# Side-chain swaps in a minibinder against an SMI1/KNR4 family protein

The target was an SMI1/KNR4 family protein from Eubacteriales, possibly a single domain of it, and the binder was a helical minibinder of 68 residues.

Target sequence: MENITLDRLMQAGWTNERNVNIDSIEKIFKEKSIDMPQKIRAFLKQYGMLEIKFKRKMQAIDIDEVIEFNPIKAIGNNLDSEYFRGIFDEYDIDDVVYPIGIANRGNLLMLMTESGTFYRYTDGLLCKDGENIEEMLDCVVGECREPIYFE

Starting binder sequence: MSHAERAVNRLRRKVKEDKRITEADRTYLLSELDEIESAIKNGTQSKTDIFRAIDALIFYFALVKAQN

A model of the two together, with the target as the first chain:
């Protein structure tokens, strides 16, 4: 993990020992019929409900990015298991994703597979942010690793 | 229709319909979307640069909504 990534995480209240109660998240997953695989559960216990603000790299506008590892906001009122199961339908990706948060002030969903691969998505824009937590954090929080965009 | 074109079309629709942004911001966003659409159709930029531009414009739209 790069130093800038760690600095931004710690500014938001993250520590390596972080372990938060996720009962409210688990309740919403159950209510919306969204499964919670073990890796997603473990991720949310350490990163869940963090709100990470920073000035985007190479941006002319003095405006903070906001990364929120908040799957309750990602799901909102309208999304359910059927939505998340369908995200990859138009892509050549044989996998299933689960909500872990929002980026871009809510315009992009942050998603994670059971095996620990991370994506950001909105209709027409899908990118892979990392194949593990460290890669994803360096990509979306540290801005020192590039995502891979899908056509 | 490519994914990039769909993303542009959807963002254009959202920008046209939004009630919170100023007309100056609307005009700017629509002009930038026109440029991205032209780049897609003419093949004048890499696909990575196209998606970066779309991502940046989604971010800008979210911001100008929040200011009003």
């Amino acid at each position: 993990m790069e130093n800038i990534t760690l600095d931004r995480l710690m500014q938001a209240g993250w520590t390596n020992e972080r372990n938060v109660n996720i009962d409210s998240i688990e309740k919403i997953f159950k209510e919306k019929s969204i499964d919670m695989p073990q890796k997603i559960r473990a991720f949310l216990k350490q990163y869940g409900m963090l709100e990470i603000k920073f000035k985007r790299k190479m941006q002319a506008i003095d405006i903070d990015e906001v990364i929120e590892f908040n799957p309750i906001k990602a799901i909102g009122n309208n999304l359910d298991s059927e939505y998340f199961r369908g995200i990859f339908d138009e892509y050549d990706i044989d996998d299933v994703v689960y909500p872990i948060g929002i980026a871009n002030r809510g315009n992009l969903l942050m998603l994670m597979t059971e095996s620990g691969t991370f994506y950001r998505y909105t209709d027409g824009l899908l990118c892979k942010d990392g194949e593990n937590i460290e890669e994803m954090l360096d990509c979306v929080v540290g801005e020192c690793r590039e995502p891979i965009y899908f056509e | 229709m490519s994914h990039a074109e769909r993303a542009v079309n959807r963002l254009r629709r959202k920008v046209k319909e939004d009630k919170r942004i100023t007309e100056a911001d609307r005009t700017y966003l629509l002009s930038e979307l026109d440029e991205i659409e032209s780049a897609i159709k003419n093949g004048t930029q890499s696909k990575t640069d196209i998606f970066r531009a779309i991502d940046a414009l989604i971010f800008y739209f979210a911001l100008v909504k929040a200011q009003n």

The site spanned strands and loops of the target. Binder helix 1 faced the acidic loops around target E90 and D123. Binder helix 3 ran from the target's C-terminal Y149, F150 and E151, across its L125 and N107, to a loop carrying its I61 and I63.

Every structure and binding outcome here was computed, and none was measured. Each step swapped one or more binder residues in the parent, the best design up to that point.

## Step 1: K47M

K47M was strongly favored by the calculation and became the parent. The lysine, on helix 3, had formed a salt bridge with target E151. Methionine stayed against that residue without the charge, and binder D55 gained a salt bridge to target R56. The original ion pair was evidently dispensable, perhaps because exposed charges are already well satisfied by water.

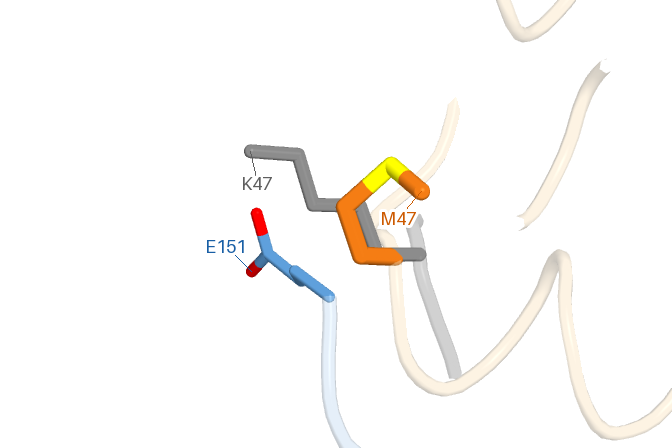
K47M beside target E151, with the old side chain gray, the new one orange and the target's residues blue. Throughout, dashed lines are the polar contacts of just the one model drawn; the discussion ignores those that don't recur across predictions.

## Step 2: F61Y

With F61Y, computed binding went down sharply, and the parent stayed. Neither ring made steady contact with the target from this helix 3 position, although neighboring binder A62 lost touch with target R105. The contacts did little to explain so large a drop.

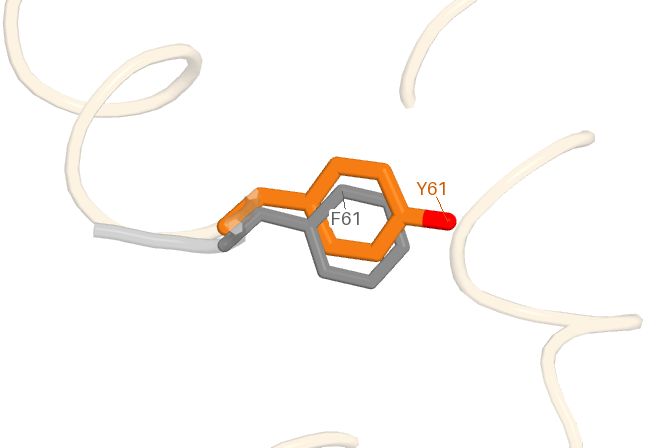
F61Y, with no target residue near enough to be drawn.

## Step 3: H3K

H3K was inferior by the score and was dropped. On helix 1, the histidine had nestled among target E90, Y91, G124 and E151. Lysine kept these neighbors and added hydrogen bonds to the backbone of both glutamates. Losses on helix 3 may have outweighed that gain: binder R52 left target Y149, and binder D55 lost its bridge to target R56.

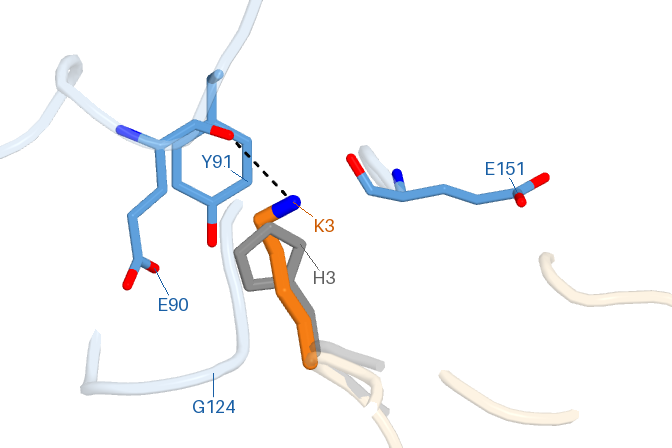
H3K among target E90, Y91, G124 and E151.

## Step 4: H3F/F51V

The calculation strongly disfavored H3F/F51V and could not place the binder reliably. Phenylalanine removed a polar ring beside target E90, while valine shortened the side chain that had covered target Y149, F150 and E151. Either could have unsettled this end of the interface, and neither was kept.

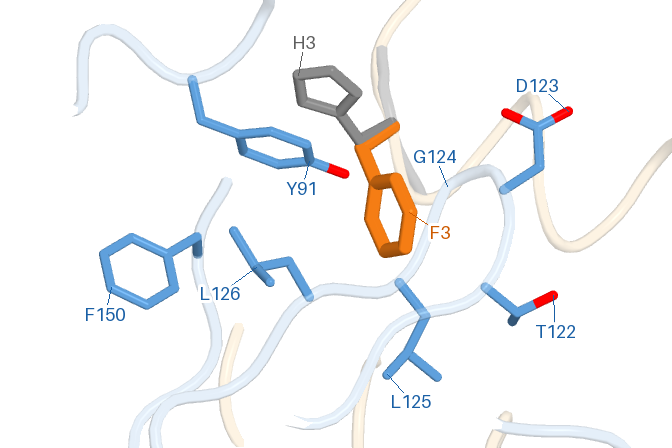
H3F, with the variant laid onto the parent's pose, near target Y91, D123, G124 and F150.

## Step 5: H3K/N9D

Computed binding went down with H3K/N9D, leaving the parent in place. The lysine bonded to the backbone of target E90, and the same helix 3 contacts disappeared as in step 3. Binder position 9 had no steady partner before or after, so the aspartate apparently did little to offset H3K.

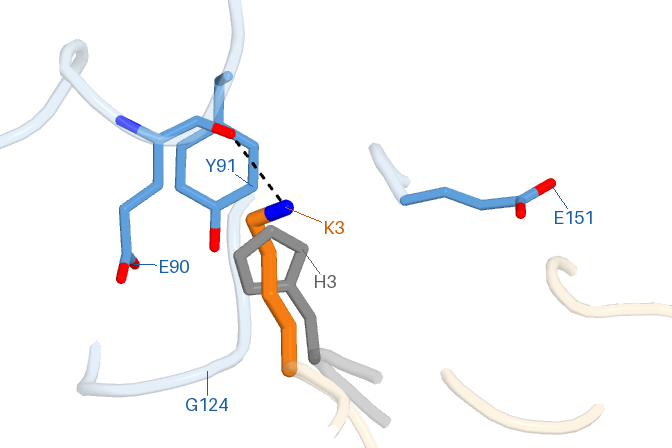
H3K with target E90, Y91, G124 and E151 around it.

## Step 6: R10H/K65D

R10H/K65D was far superior by the score, and both swaps were carried forward. On helix 1, histidine preserved the arginine's hydrogen bond to target T122 and its contact with target D123, while also settling against the threonine. Binder K14 gained a hydrogen bond to target N107, and binder F51 reached target L125, although binder D55 lost its salt bridge. A compact ring may have seated the helix better, but K65D, which had no steady target contact, could also have contributed.

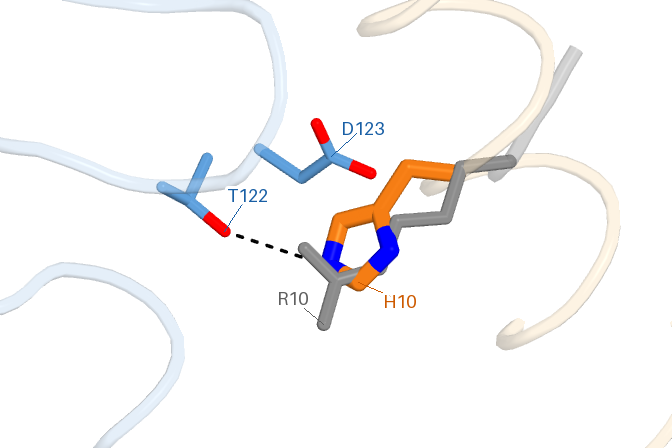
R10H next to target T122 and D123.

## Step 7: Q67N

Q67N left computed binding about level and was not adopted. Both amides, at the end of helix 3, rested against target I63, and binder D55 picked up a salt bridge to target R120. A side chain one carbon shorter seemed sufficient here.

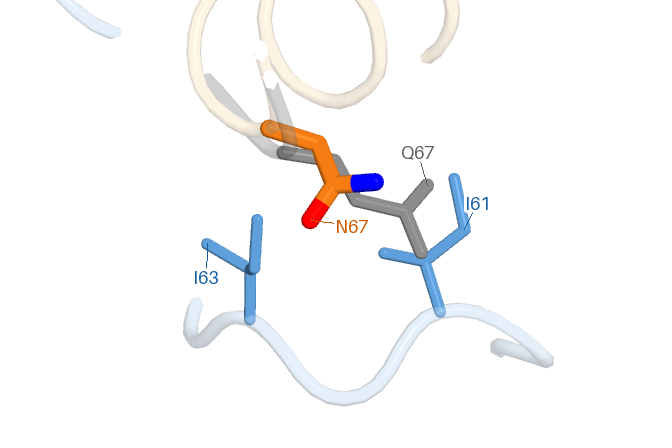
Q67N near target I61 and I63.

## Step 8: F51H/F61T

F51H/F61T was disfavored by the calculation and set aside. Binder F51 had lain across target L125, Y149, F150 and E151. Histidine kept the Y149 contact but exchanged the rest for hydrogen bonds to E151 and the F150 backbone. The threonine likewise replaced ring contact with a hydrogen bond to target N107. Together, the new polar bonds apparently failed to repay the lost nonpolar surface.

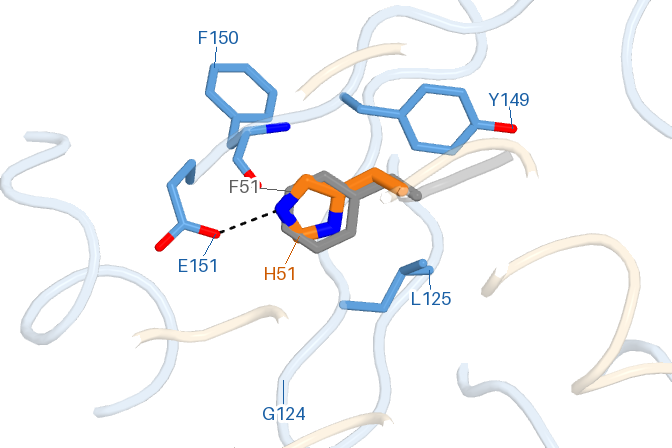
F51H among target G124, L125, Y149, F150 and E151.

## Step 9: D55P/F61M

Computed binding fell steeply with D55P/F61M, which was discarded. No dependable bound arrangement emerged. In the parent, binder D55 had hydrogen-bonded to target Y149, and binder F61 had touched target N107. Proline lacks both the carboxylate and the backbone NH that a helix needs, making it the likelier cause, though it was not tested alone.

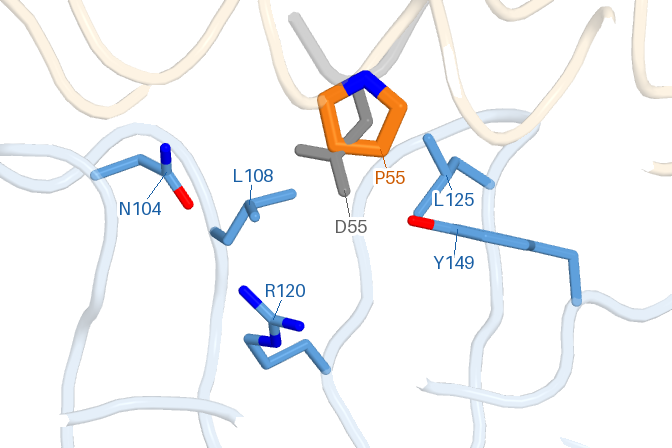
D55P with target N104, L108, R120, L125 and Y149.

## Step 10: H3K/Q67A

By the score, H3K/Q67A was far inferior, so the parent stood. Lysine again bonded to the backbone of target E90 and E151, while alanine met target L79 instead of I63. Binder H10 lost its bond to target T122, and binder F51 left target F150. New contacts, including binder Y28 with target A60, suggested that the binder had shifted on the site.

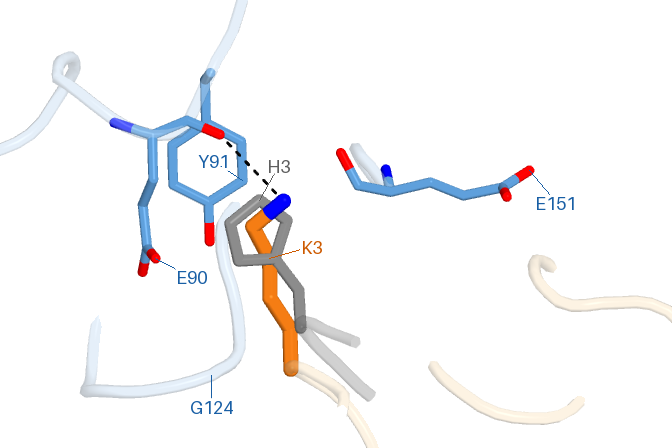
H3K facing target E90, Y91, G124 and E151.

## Step 11: F51M/A62V

F51M/A62V was heavily disfavored by the calculation and went no further. Methionine reached target L125 and Y149 but not F150 or E151, and valine touched target N104 as alanine had. Binder H10 also came away from target T122 and D123. Loss of the flat ring, or a branched valine crowding the interface, could account for the result.

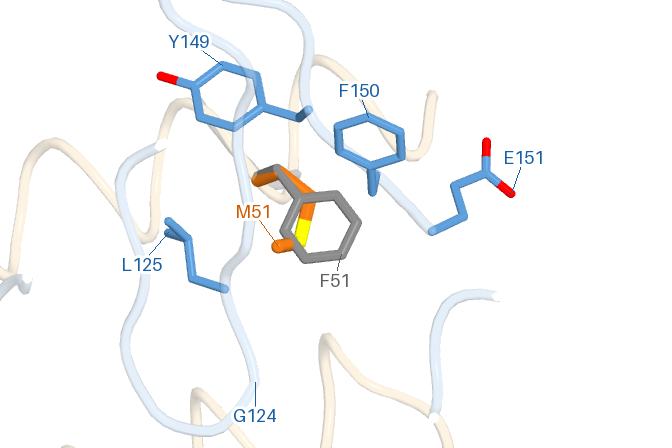
F51M beside target G124, L125, Y149, F150 and E151.

## Step 12: L63F/Q67F

L63F/Q67F sent computed binding far down and was rejected. Binder L63 had fitted against target I61 and I63, with binder Q67 also on the latter. The new F63 only grazed target R105, and the new F67 found no steady partner. The two rings were probably too bulky for the target's isoleucine patch, despite being hydrophobic.

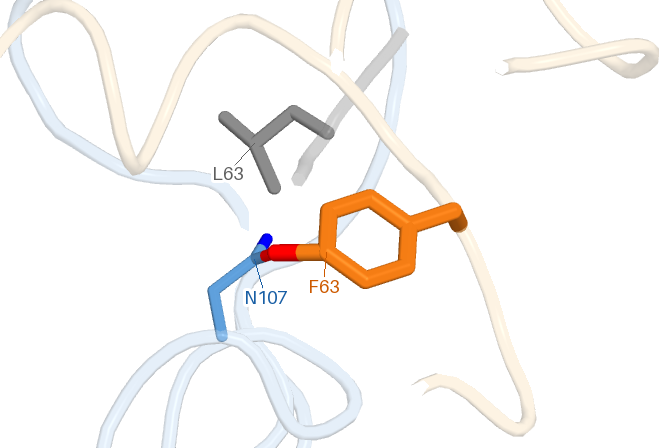
L63F, with the old binder laid onto the new pose, near target N107.

## Step 13: R20K/F61Y

Computed binding went up with R20K/F61Y, which became the parent. Binder position 20, in a loop, made no steady target contact either way. Tyrosine lay against target N107, as phenylalanine had. Binder D55 gained a salt bridge to target R120, and binder L63 and V64 reached target Q59 and I61, respectively.

F61Y alone had been strongly disfavored in step 2, when that position had no steady partner. The changed parent may have made room for it, or R20K may have supplied the benefit.

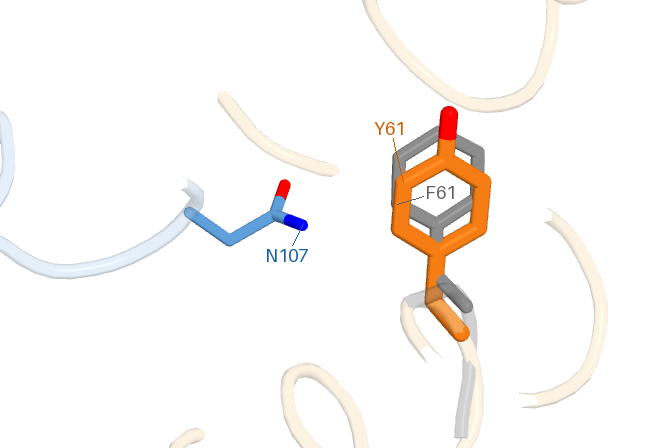
F61Y alongside target N107.

## Step 14: F59H

F59H was about equal by the score, and the parent was retained. On helix 3, histidine kept the phenylalanine's contacts with target R56 and E65 and added hydrogen bonds to both and to target N104. Binder I58 and V64 each lost a contact. These losses, or the cost of stripping water from polar groups, may have canceled the gain.

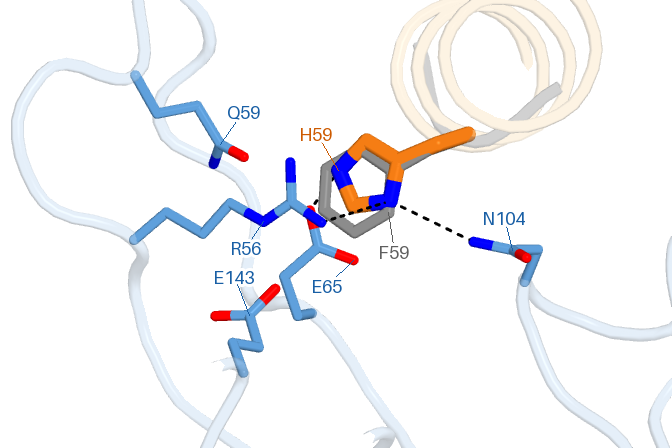
F59H among target R56, Q59, E65, N104 and E143.

## Step 15: H10R/I50E

The calculation disfavored H10R/I50E by a wide margin, and neither swap survived. Arginine made the same contacts with target T122 and D123 as histidine, but binder D55 lost target R120, and binder I58 lost target N104 and L108. Binder position 50 had no steady target contact, so a charge there may have disturbed the binder's own fold. Its effect could not be separated from the return to arginine.

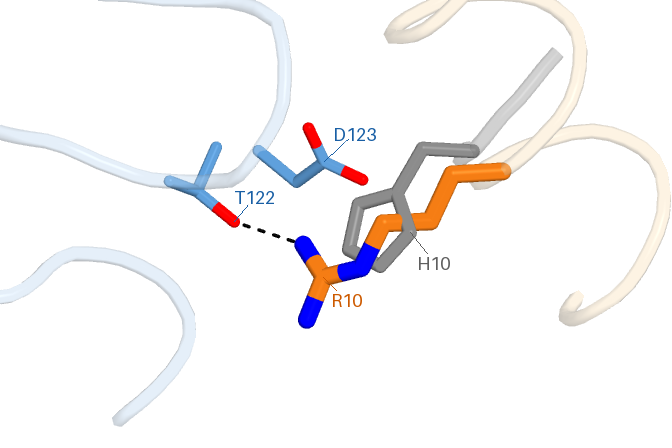
H10R beside target T122 and D123.

## Step 16: H3K/Q67A

On this parent, H3K/Q67A left computed binding essentially unchanged and was not taken up. Lysine bonded to the backbone of target E90 and E151, while alanine only brushed target I61 and I63, where glutamine had rested. The contacts lost in step 10 may have mattered less, or held better, in this background, since the same pair had been far more costly there.

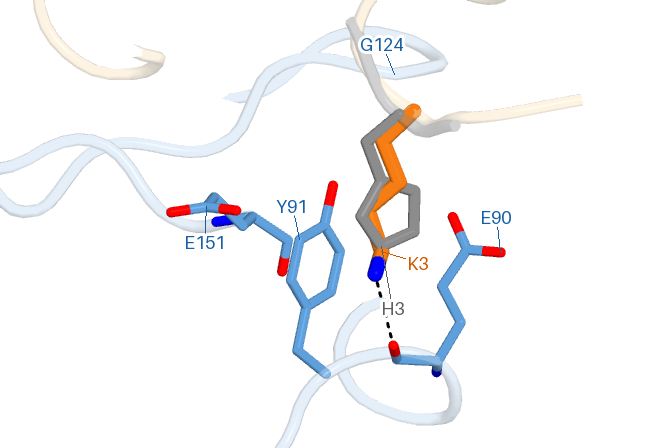
H3K surrounded by target E90, Y91, G124 and E151.

## Step 17: H3N/F51Y

H3N/F51Y proved inferior by the score and was left behind. Asparagine lost the histidine's contact with target E90 and its bond to the backbone of target E151. Tyrosine kept the ring's contacts, adding target L125 and a bond to the backbone of target F150, but binder D55 lost its bridge to target R120. The local losses pointed toward H3N without clearing F51Y.

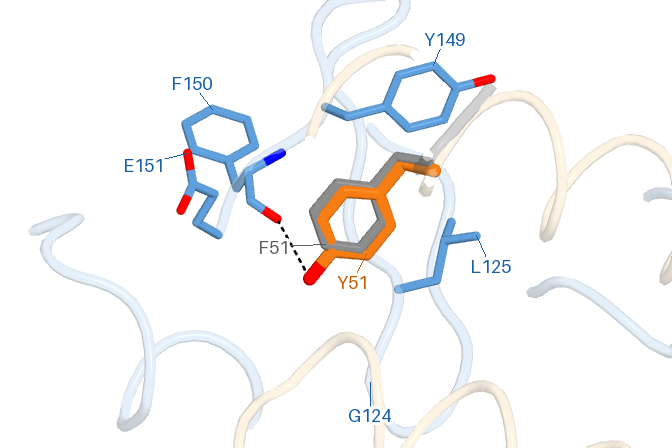
F51Y near target G124, L125, Y149, F150 and E151.

## Step 18: R52Y

R52Y lowered computed binding, so the arginine stayed. From helix 3 it had formed a salt bridge with target E146, whereas tyrosine merely skimmed target E146 and Y149. This charge pair seemed useful, and the ring offered little in its place.

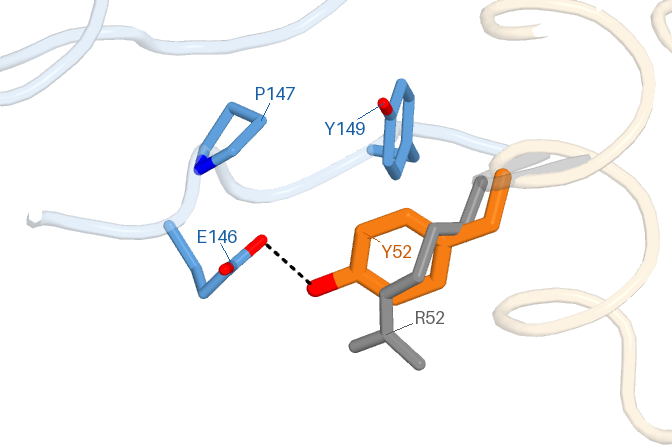
R52Y next to target E146, P147 and Y149.

## Step 19: I58D/Y60V

I58D/Y60V was disfavored by the calculation and was not kept. Binder I58 had sat against target N104 and L108. Aspartate hydrogen-bonded to the former and touched target N107 but abandoned the leucine. Valine scarcely reached target I61, which the tyrosine had covered, and binder K14 and Y61 both lost target N107. Reduced nonpolar contact and a partly buried charge were both plausible causes.

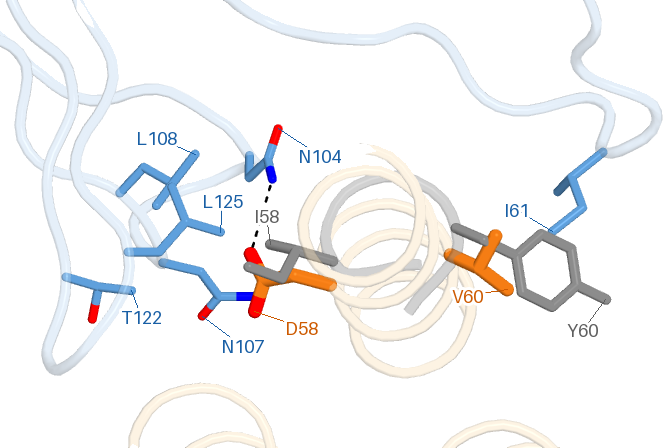
I58D/Y60V with target I61, N104, N107, L108, T122 and L125.

## The design carrying R10H/R20K/K47M/F61Y/K65D

The best design of the series came from step 13 and was far superior to the start by the score, with a confidently predicted interface.

Final binder sequence: MSHAERAVNHLRRKVKEDKKITEADRTYLLSELDEIESAIKNGTQSMTDIFRAIDALIFYYALVDAQN

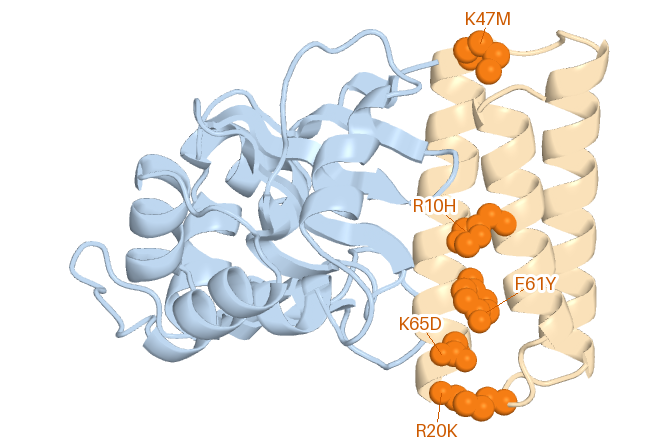
The whole final complex, with the target pale blue, the binder pale orange and the side chains that differ from the start as orange spheres.

## What the predictions favored at this site

On helix 1, the predictions favored polar side chains facing the acidic loops: binder H3 at target E90 and E151, binder R6 bridging target E90 and D123, and binder H10 at target T122. Extra positive charge was no sure benefit, since no variant with lysine at position 3 surpassed its parent.

On helix 3, they favored methionine over lysine at binder position 47, phenylalanine at 51 against the target's C-terminal residues, arginine at 52 for target E146, and aspartate at 55 for target R120 and Y149. Farther along, the best design placed nonpolar I58 against target L108, and its Y60, L63 and V64 on the target's isoleucine patch. Binder position 59 accepted phenylalanine or histidine, and 67 accepted either amide. H10 and Y61 were each adopted alongside another swap, so their separate worth remained uncertain.

The changes to avoid, according to the calculation, were loss of the binder's R52 salt bridge and, on the evidence of paired swaps only, replacement of F51, proline within helix 3, acidic residues at 50 or 58, and bulky rings at 63 and 67. Added hydrogen bonds generally did not raise computed binding when existing contacts were given up for them.